Substitutions in a minibinder against uroporphyrin-III C-methyltransferase

The target is a bacterial uroporphyrin-III C-methyltransferase.

Target sequence: MTLMLKRVYDAPGPEDGFRVLVDRLWPRGVSKEAAKVDLWLKEVAPSPDLRKFFNHDPERWEEFRSLYTKELEANSAVDTIRERMREGDVTLVYAARDRAINHAAVLAAFIERSGEVR

Starting binder sequence: GPNMTFEEKVDFVDGPVADEVYEQFERYARARLAAAGQTDLDALTTNEVYDLLDEFIDEYWANQ

Structure prediction before any mutation:
Amino acid sequence: MTLMLKRVYDAPGPEDGFRVLVDRLWPRGVSKEAAKVDLWLKEVAPSPDLRKFFNHDPERWEEFRSLYTKELEANSAVDTIRERMREGDVTLVYAARDRAINHAAVLAAFIERSGEVR
Amino acid sequence: GPNMTFEEKVDFVDGPVADEVYEQFERYARARLAAAGQTDLDALTTNEVYDLLDEFIDEYWANQ
């Protein structure tokens, strides 16, 4: 089973499998019908304090990755994604403009490095 | 900084949020400024917008 990343503003496709939105708030300019999100899992997003710390500052990216990884180690909401990955392909959907420097990329790497697919 | 509007600061801090959420947050922010005797949302710094947004988000989800 494959874990993928896609911006919510990119067109959904059948290759996406189960689509999980991992932002705390619904993205601007896209209806729920158009987004084709199967699950809105806001509980897996970074804590408010951590988002404020990062504040889109590239110089803080490495520390953000480390701190968010620590949050994920203790976050049972990650298991919801792992359960879906046992059933088929999963796409993490996010709104952030930077496709590489965003929390969804950290989450995907966490899941793949942990090797825990259940 | 002072060269961004309130809406642009919201987009910077948390990314583009749905219009109805933004409108609710704008009302929240105006009420909080009014309590402090202020009216100019565009005068808020990005850190102040971020703090207000975090408070708003907690309240928003508590009421869902």

All structures and binding effects described here are predicted by computation, and none is measured in a laboratory.

1. I57M replaces a branched side chain in binder helix 3 with a longer, flexible one. The starting design has no reliable placement on the target, so the contacts of I57 are unknown. The variant ranks worse and also lacks a reliable placement, leaving no structural explanation.

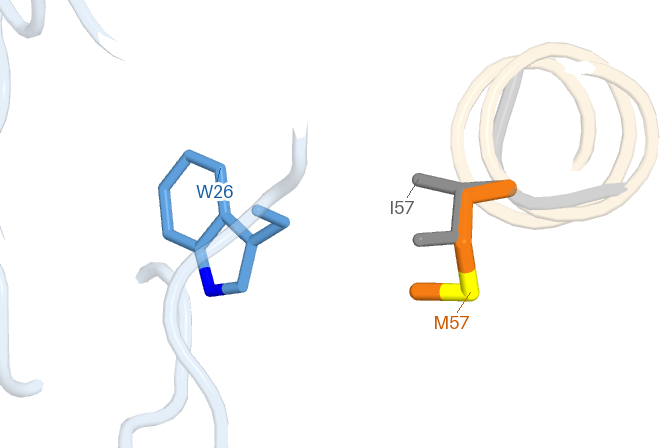
I57M near target W26, with the old binder laid onto the new pose and the old side chain in gray, the new one in orange and the target in blue. These views use one predicted model apiece and draw its polar contacts as dashes; a bond that most other predictions lack is treated as absent in the text.

2. T39D puts a negative charge in a binder loop, at a position with no known target partner. It ranks worse than the start. The binding mode is still unresolved, so the cause is unclear.

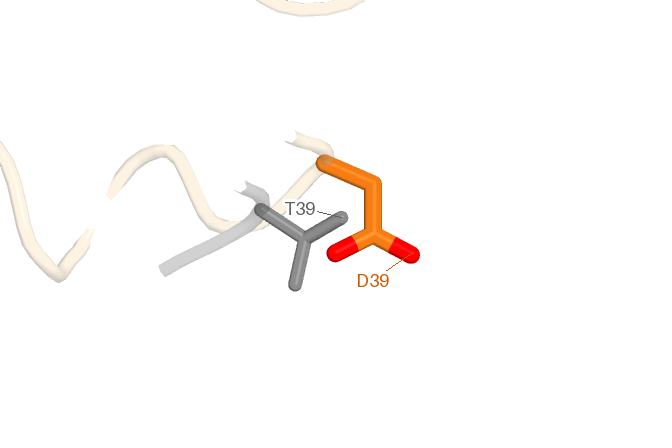
T39D, with no target residue near enough to be drawn.

3. Y50E, L52D and W61Y add two acids to helix 3 and shrink an aromatic ring; none of the old residues has assignable contacts. Together they rank worse, and the start remains the running best. Lost hydrophobic surface may matter, but there is no dependable complex in which to check this.

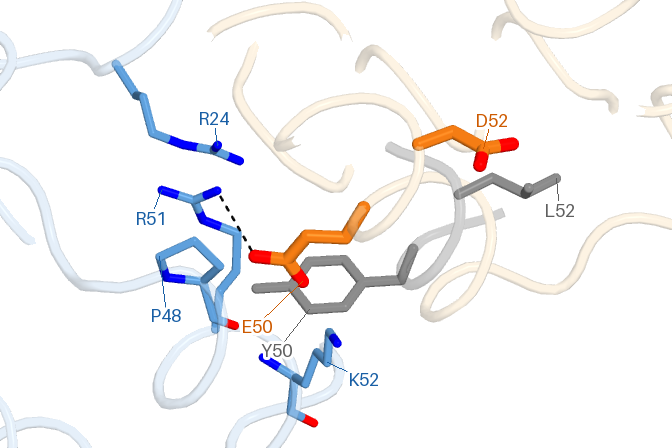
Y50E and L52D with target R24, P48, R51 and K52.

4. D14E lengthens an acid in helix 1, P16E adds one to the following loop, and N47F puts an aromatic ring in helix 3. The old residues' contacts are again unknown. This combination ranks better and becomes the running best, now with a well-defined position on the target. E14 lies against target R24 and L25 and forms salt bridges with R24 and R51. E16 rests on target R28, shares a backbone-to-backbone hydrogen bond with it and forms a salt bridge with R97, while F47 contacts target K52. The acids plausibly complement this arginine-rich surface, although no single substitution can be credited.

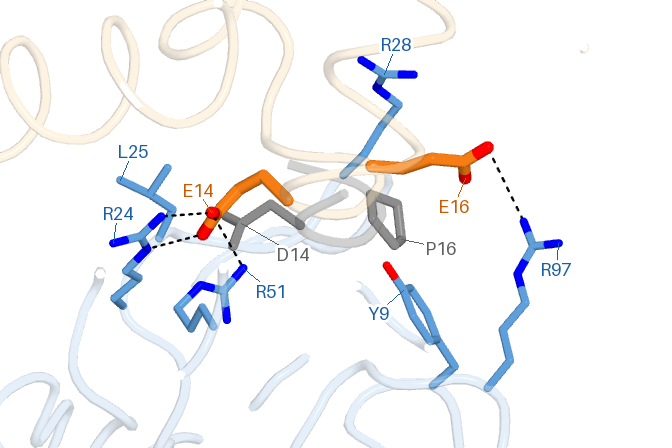
P16E and D14E with target Y9, R24, L25, R28, R51 and R97.

5. D54E lengthens a helix 3 acid that forms a salt bridge with target R24 and sits against P48. The result ranks far worse, and the binder's placement becomes uncertain. Since the charge is unchanged, the extra methylene probably spoils the fit of the carboxylate.

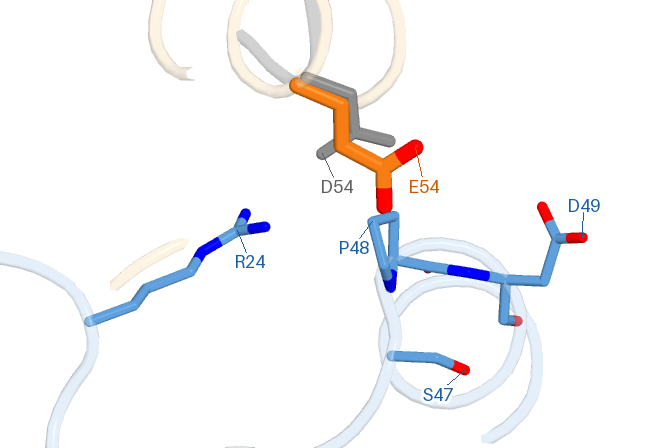
D54E laid onto the earlier design's pose, with target R24, S47, P48 and D49.

6. A18W enlarges a loop residue that touches target W26 and hydrogen-bonds to it, backbone to backbone. It ranks far worse, with no clear binding mode. Backbone pairing requires a close approach, which the bulky indole may obstruct.

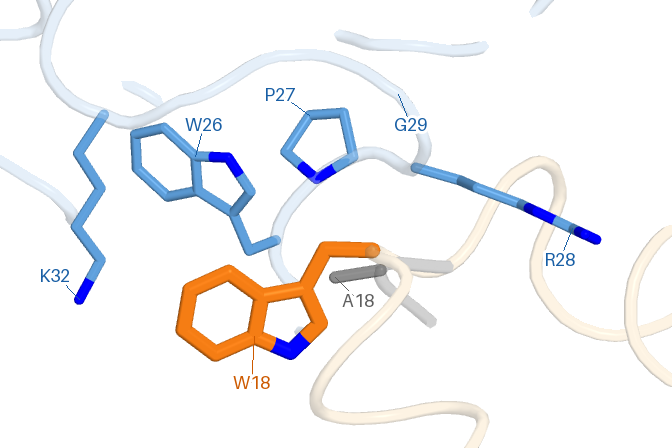
A18W with target W26, P27, R28, G29 and K32.

7. I57V trims one carbon from a helix 3 residue that now lies against target R24 and L25. The variant ranks better and is carried forward. V57 keeps the same partners, so the contacts alone do not explain the gain. A smaller side chain may fit more easily, which would agree with I57M, although that trial has no defined interface.

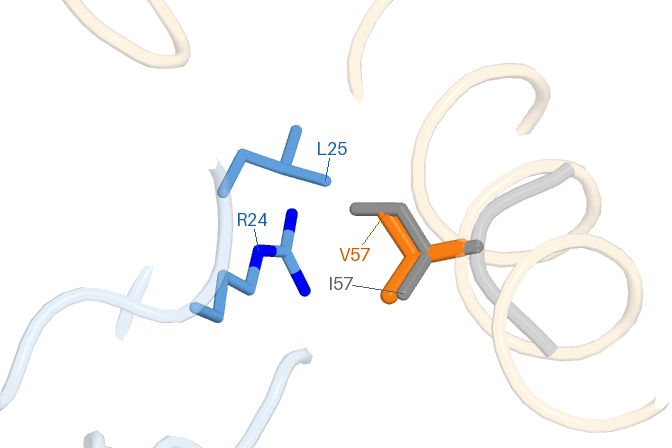
I57V with target R24 and L25.

8. D11N in helix 1 and D19L in helix 2 each remove an acid that pairs with target R28. With them comes V17K, at a loop residue that contacts target L25 and hydrogen-bonds through its backbone to R28. The set ranks far worse, and the binder can no longer be placed reliably. Removing two negative charges and adding a positive one near an arginine is a likely cause, but the individual effects are not separable.

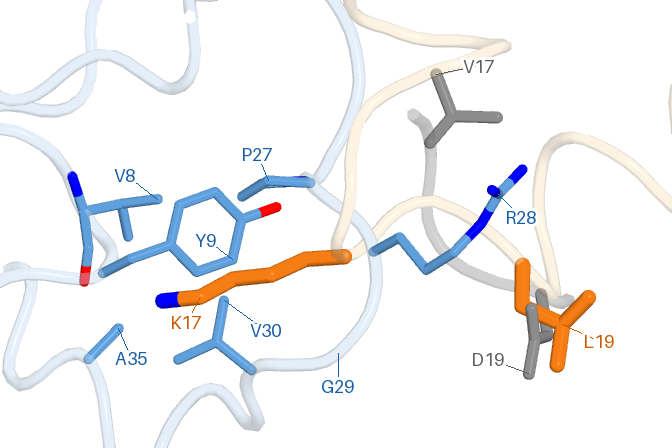
V17K and D19L laid onto the earlier design's pose, with target residues including Y9, P27, R28 and G29.

9. V17D changes only that loop valine, putting an acid where it meets target L25 and R28. This ranks far worse and leaves the complex ill-defined. Despite the nearby arginine, the position appears to need a nonpolar side chain against L25, where burying a charge would be costly.

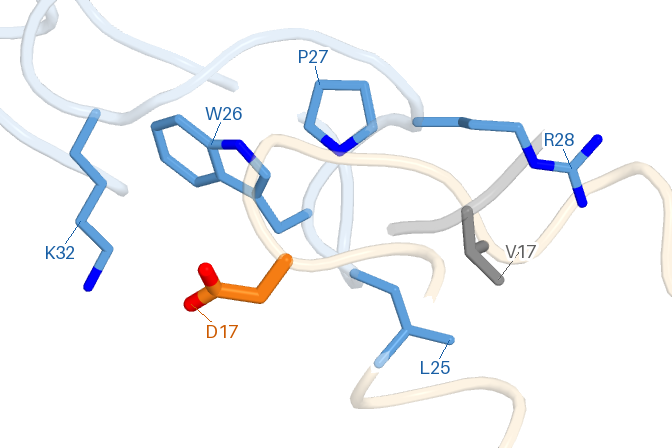
V17D laid onto the earlier design's pose, with target L25, W26, P27, R28 and K32.

10. E7D shortens a helix 1 acid that only grazes target R28. The design ranks far worse, even though D7 forms a salt bridge with R28. The contacts do not account for the drop.

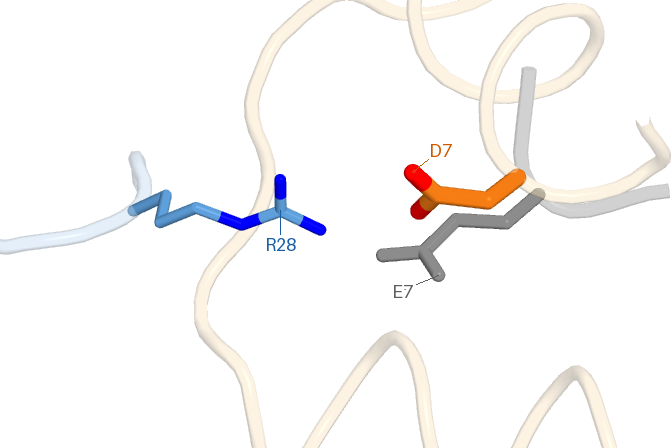
E7D with target R28.

11. E7L replaces the same glutamate, at the fringe of target R28, with a hydrophobic residue. It ranks better and joins the running best. L7 also makes only glancing contact with R28, so the reason may lie within the binder. Leucine generally favors helices more than glutamate does, and aspartate less, which is one possible explanation for both results at this position.

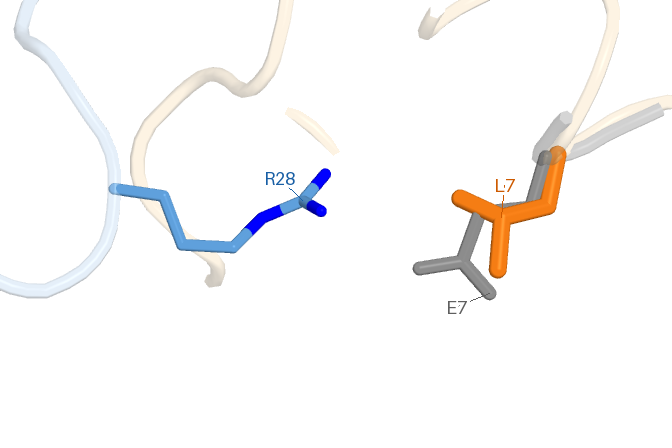
E7L with target R28.

12. V13L and E14D in helix 1 are combined with D54V in helix 3. The V13 backbone hydrogen-bonds to target H56, E14 pairs with target R24 and R51 and touches L25, and D54 pairs with target R24 beside P48. The variant ranks far worse and has no trustworthy placement. Shortening one acid and removing the other may undo the charge network around R24, though V13L could also contribute.

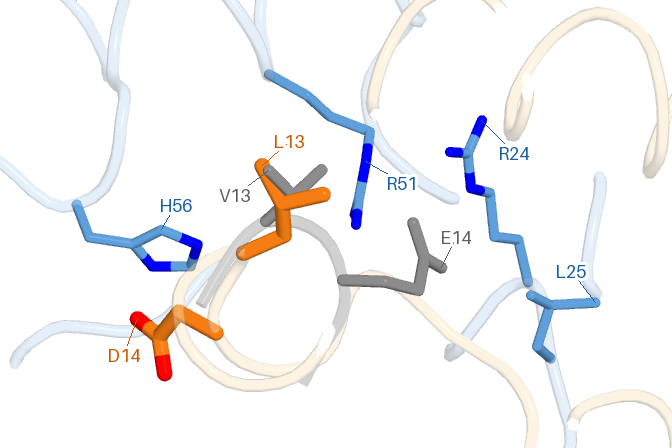
E14D and V13L laid onto the earlier design's pose, with target R24, L25, R51 and H56.

13. V17A shrinks the loop residue lying on target L25, while F47H and D51P replace the helix 3 ring and acid that engage target K52. Ranking is far worse, and the defined binding mode disappears. Reduced nonpolar contact, a lost salt bridge and a proline within a helix are all plausible causes.

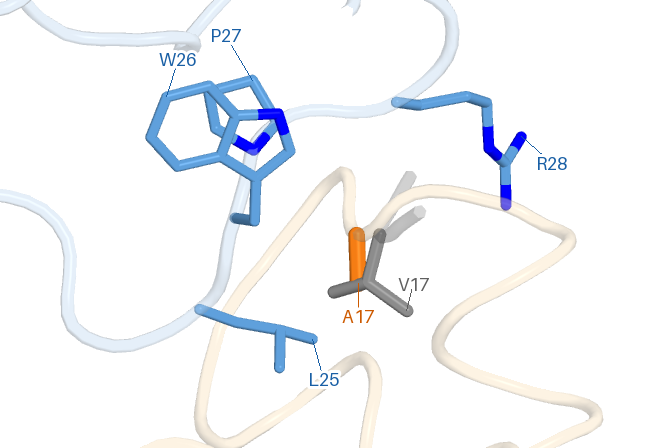
V17A with target L25, W26, P27 and R28.

14. F12L, F47Y and L53F alter the binder's aromatic side chains. In helix 1, F12 lies against target N55 and H56 and hydrogen-bonds through its backbone to H56; in helix 3, F47 rests on target K52 and L53 just brushes target R24. Although chemically modest, the substitutions rank far worse, with no dependable complex. Side-chain shape seems to matter at one or more of these sites.

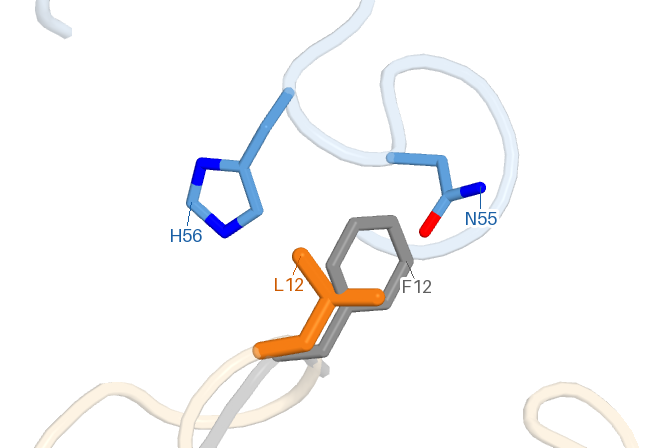
F12L with target N55 and H56.

15. T39D is tried again on the running best, where this loop threonine makes no consistent contact with the target. It ranks about the same and is not kept. D39 finds no lasting partner either, as expected for a position outside the interface; its worse result in trial 2 remains unexplained.

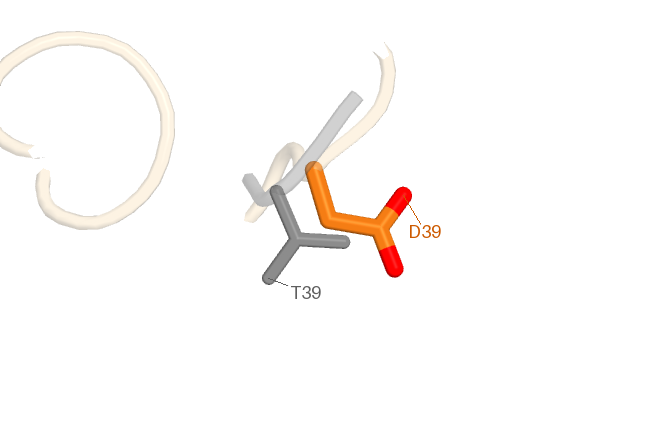
T39D, with no target residue within drawing range.

16. V21I adds a carbon to a helix 2 residue that touches target L25. The variant ranks better and becomes the running best. I21 keeps the L25 contact and also reaches target W26, probably covering this hydrophobic patch more fully.

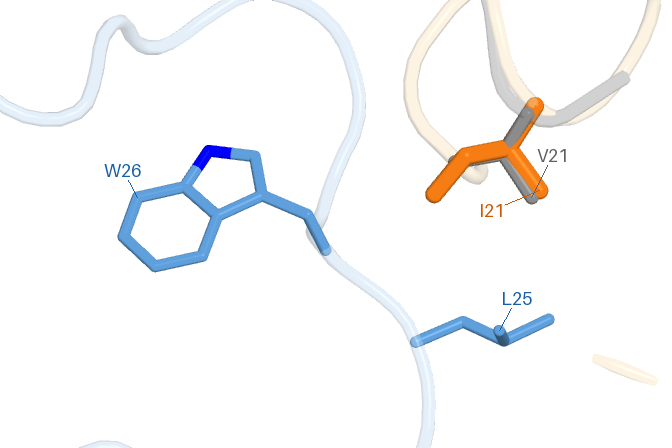
V21I with target L25 and W26.

The best design overall comes from trial 16 and carries E7L, D14E, P16E, V21I, N47F and I57V. It ranks far better than the start, and its interface is predicted with confidence.

Final binder sequence: GPNMTFLEKVDFVEGEVADEIYEQFERYARARLAAAGQTDLDALTTFEVYDLLDEFVDEYWANQ

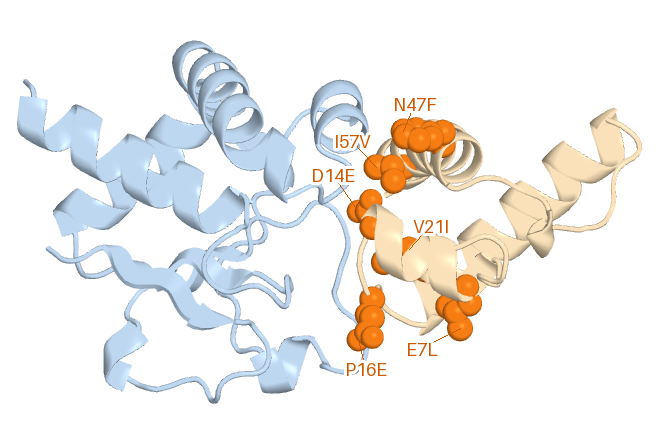
The whole final complex, with the target in pale blue, the binder in pale orange and side chains that differ from the start as orange spheres.

For this target, the predictions favor a binder that covers the nonpolar loop residues L25 and W26 and meets the surrounding basic residues with acids. Binder E14 and D54 pair with target R24, and E14 also reaches R51. Binder D11 and D19 pair with target R28, E16 with target R97, and D51 with target K52. Length appears to count as well as charge: aspartate is preferred to glutamate at 54, while the support for glutamate at 14 comes only from combined substitutions.

At the nonpolar patch, the favored binder side chains are aliphatic and closely sized: V17, A18, I21 and V57, with the backbones of E16 and A18 bonding to the target loop. Aromatic residues complete the modelled interface, with binder F12 against target N55 and H56, F47 and Y50 against target K52 and N55, Y60 against target L25, and W61 against target W40 and K42. At the edge, position 7 does best with leucine.

The predictions disfavor a charge at binder position 17, a bulky residue at 18, and aspartate at 7 despite its added salt bridge. They also disfavor the tested combinations that remove acids facing target R24, R28 or K52, or that replace the phenylalanines at binder positions 12 and 47.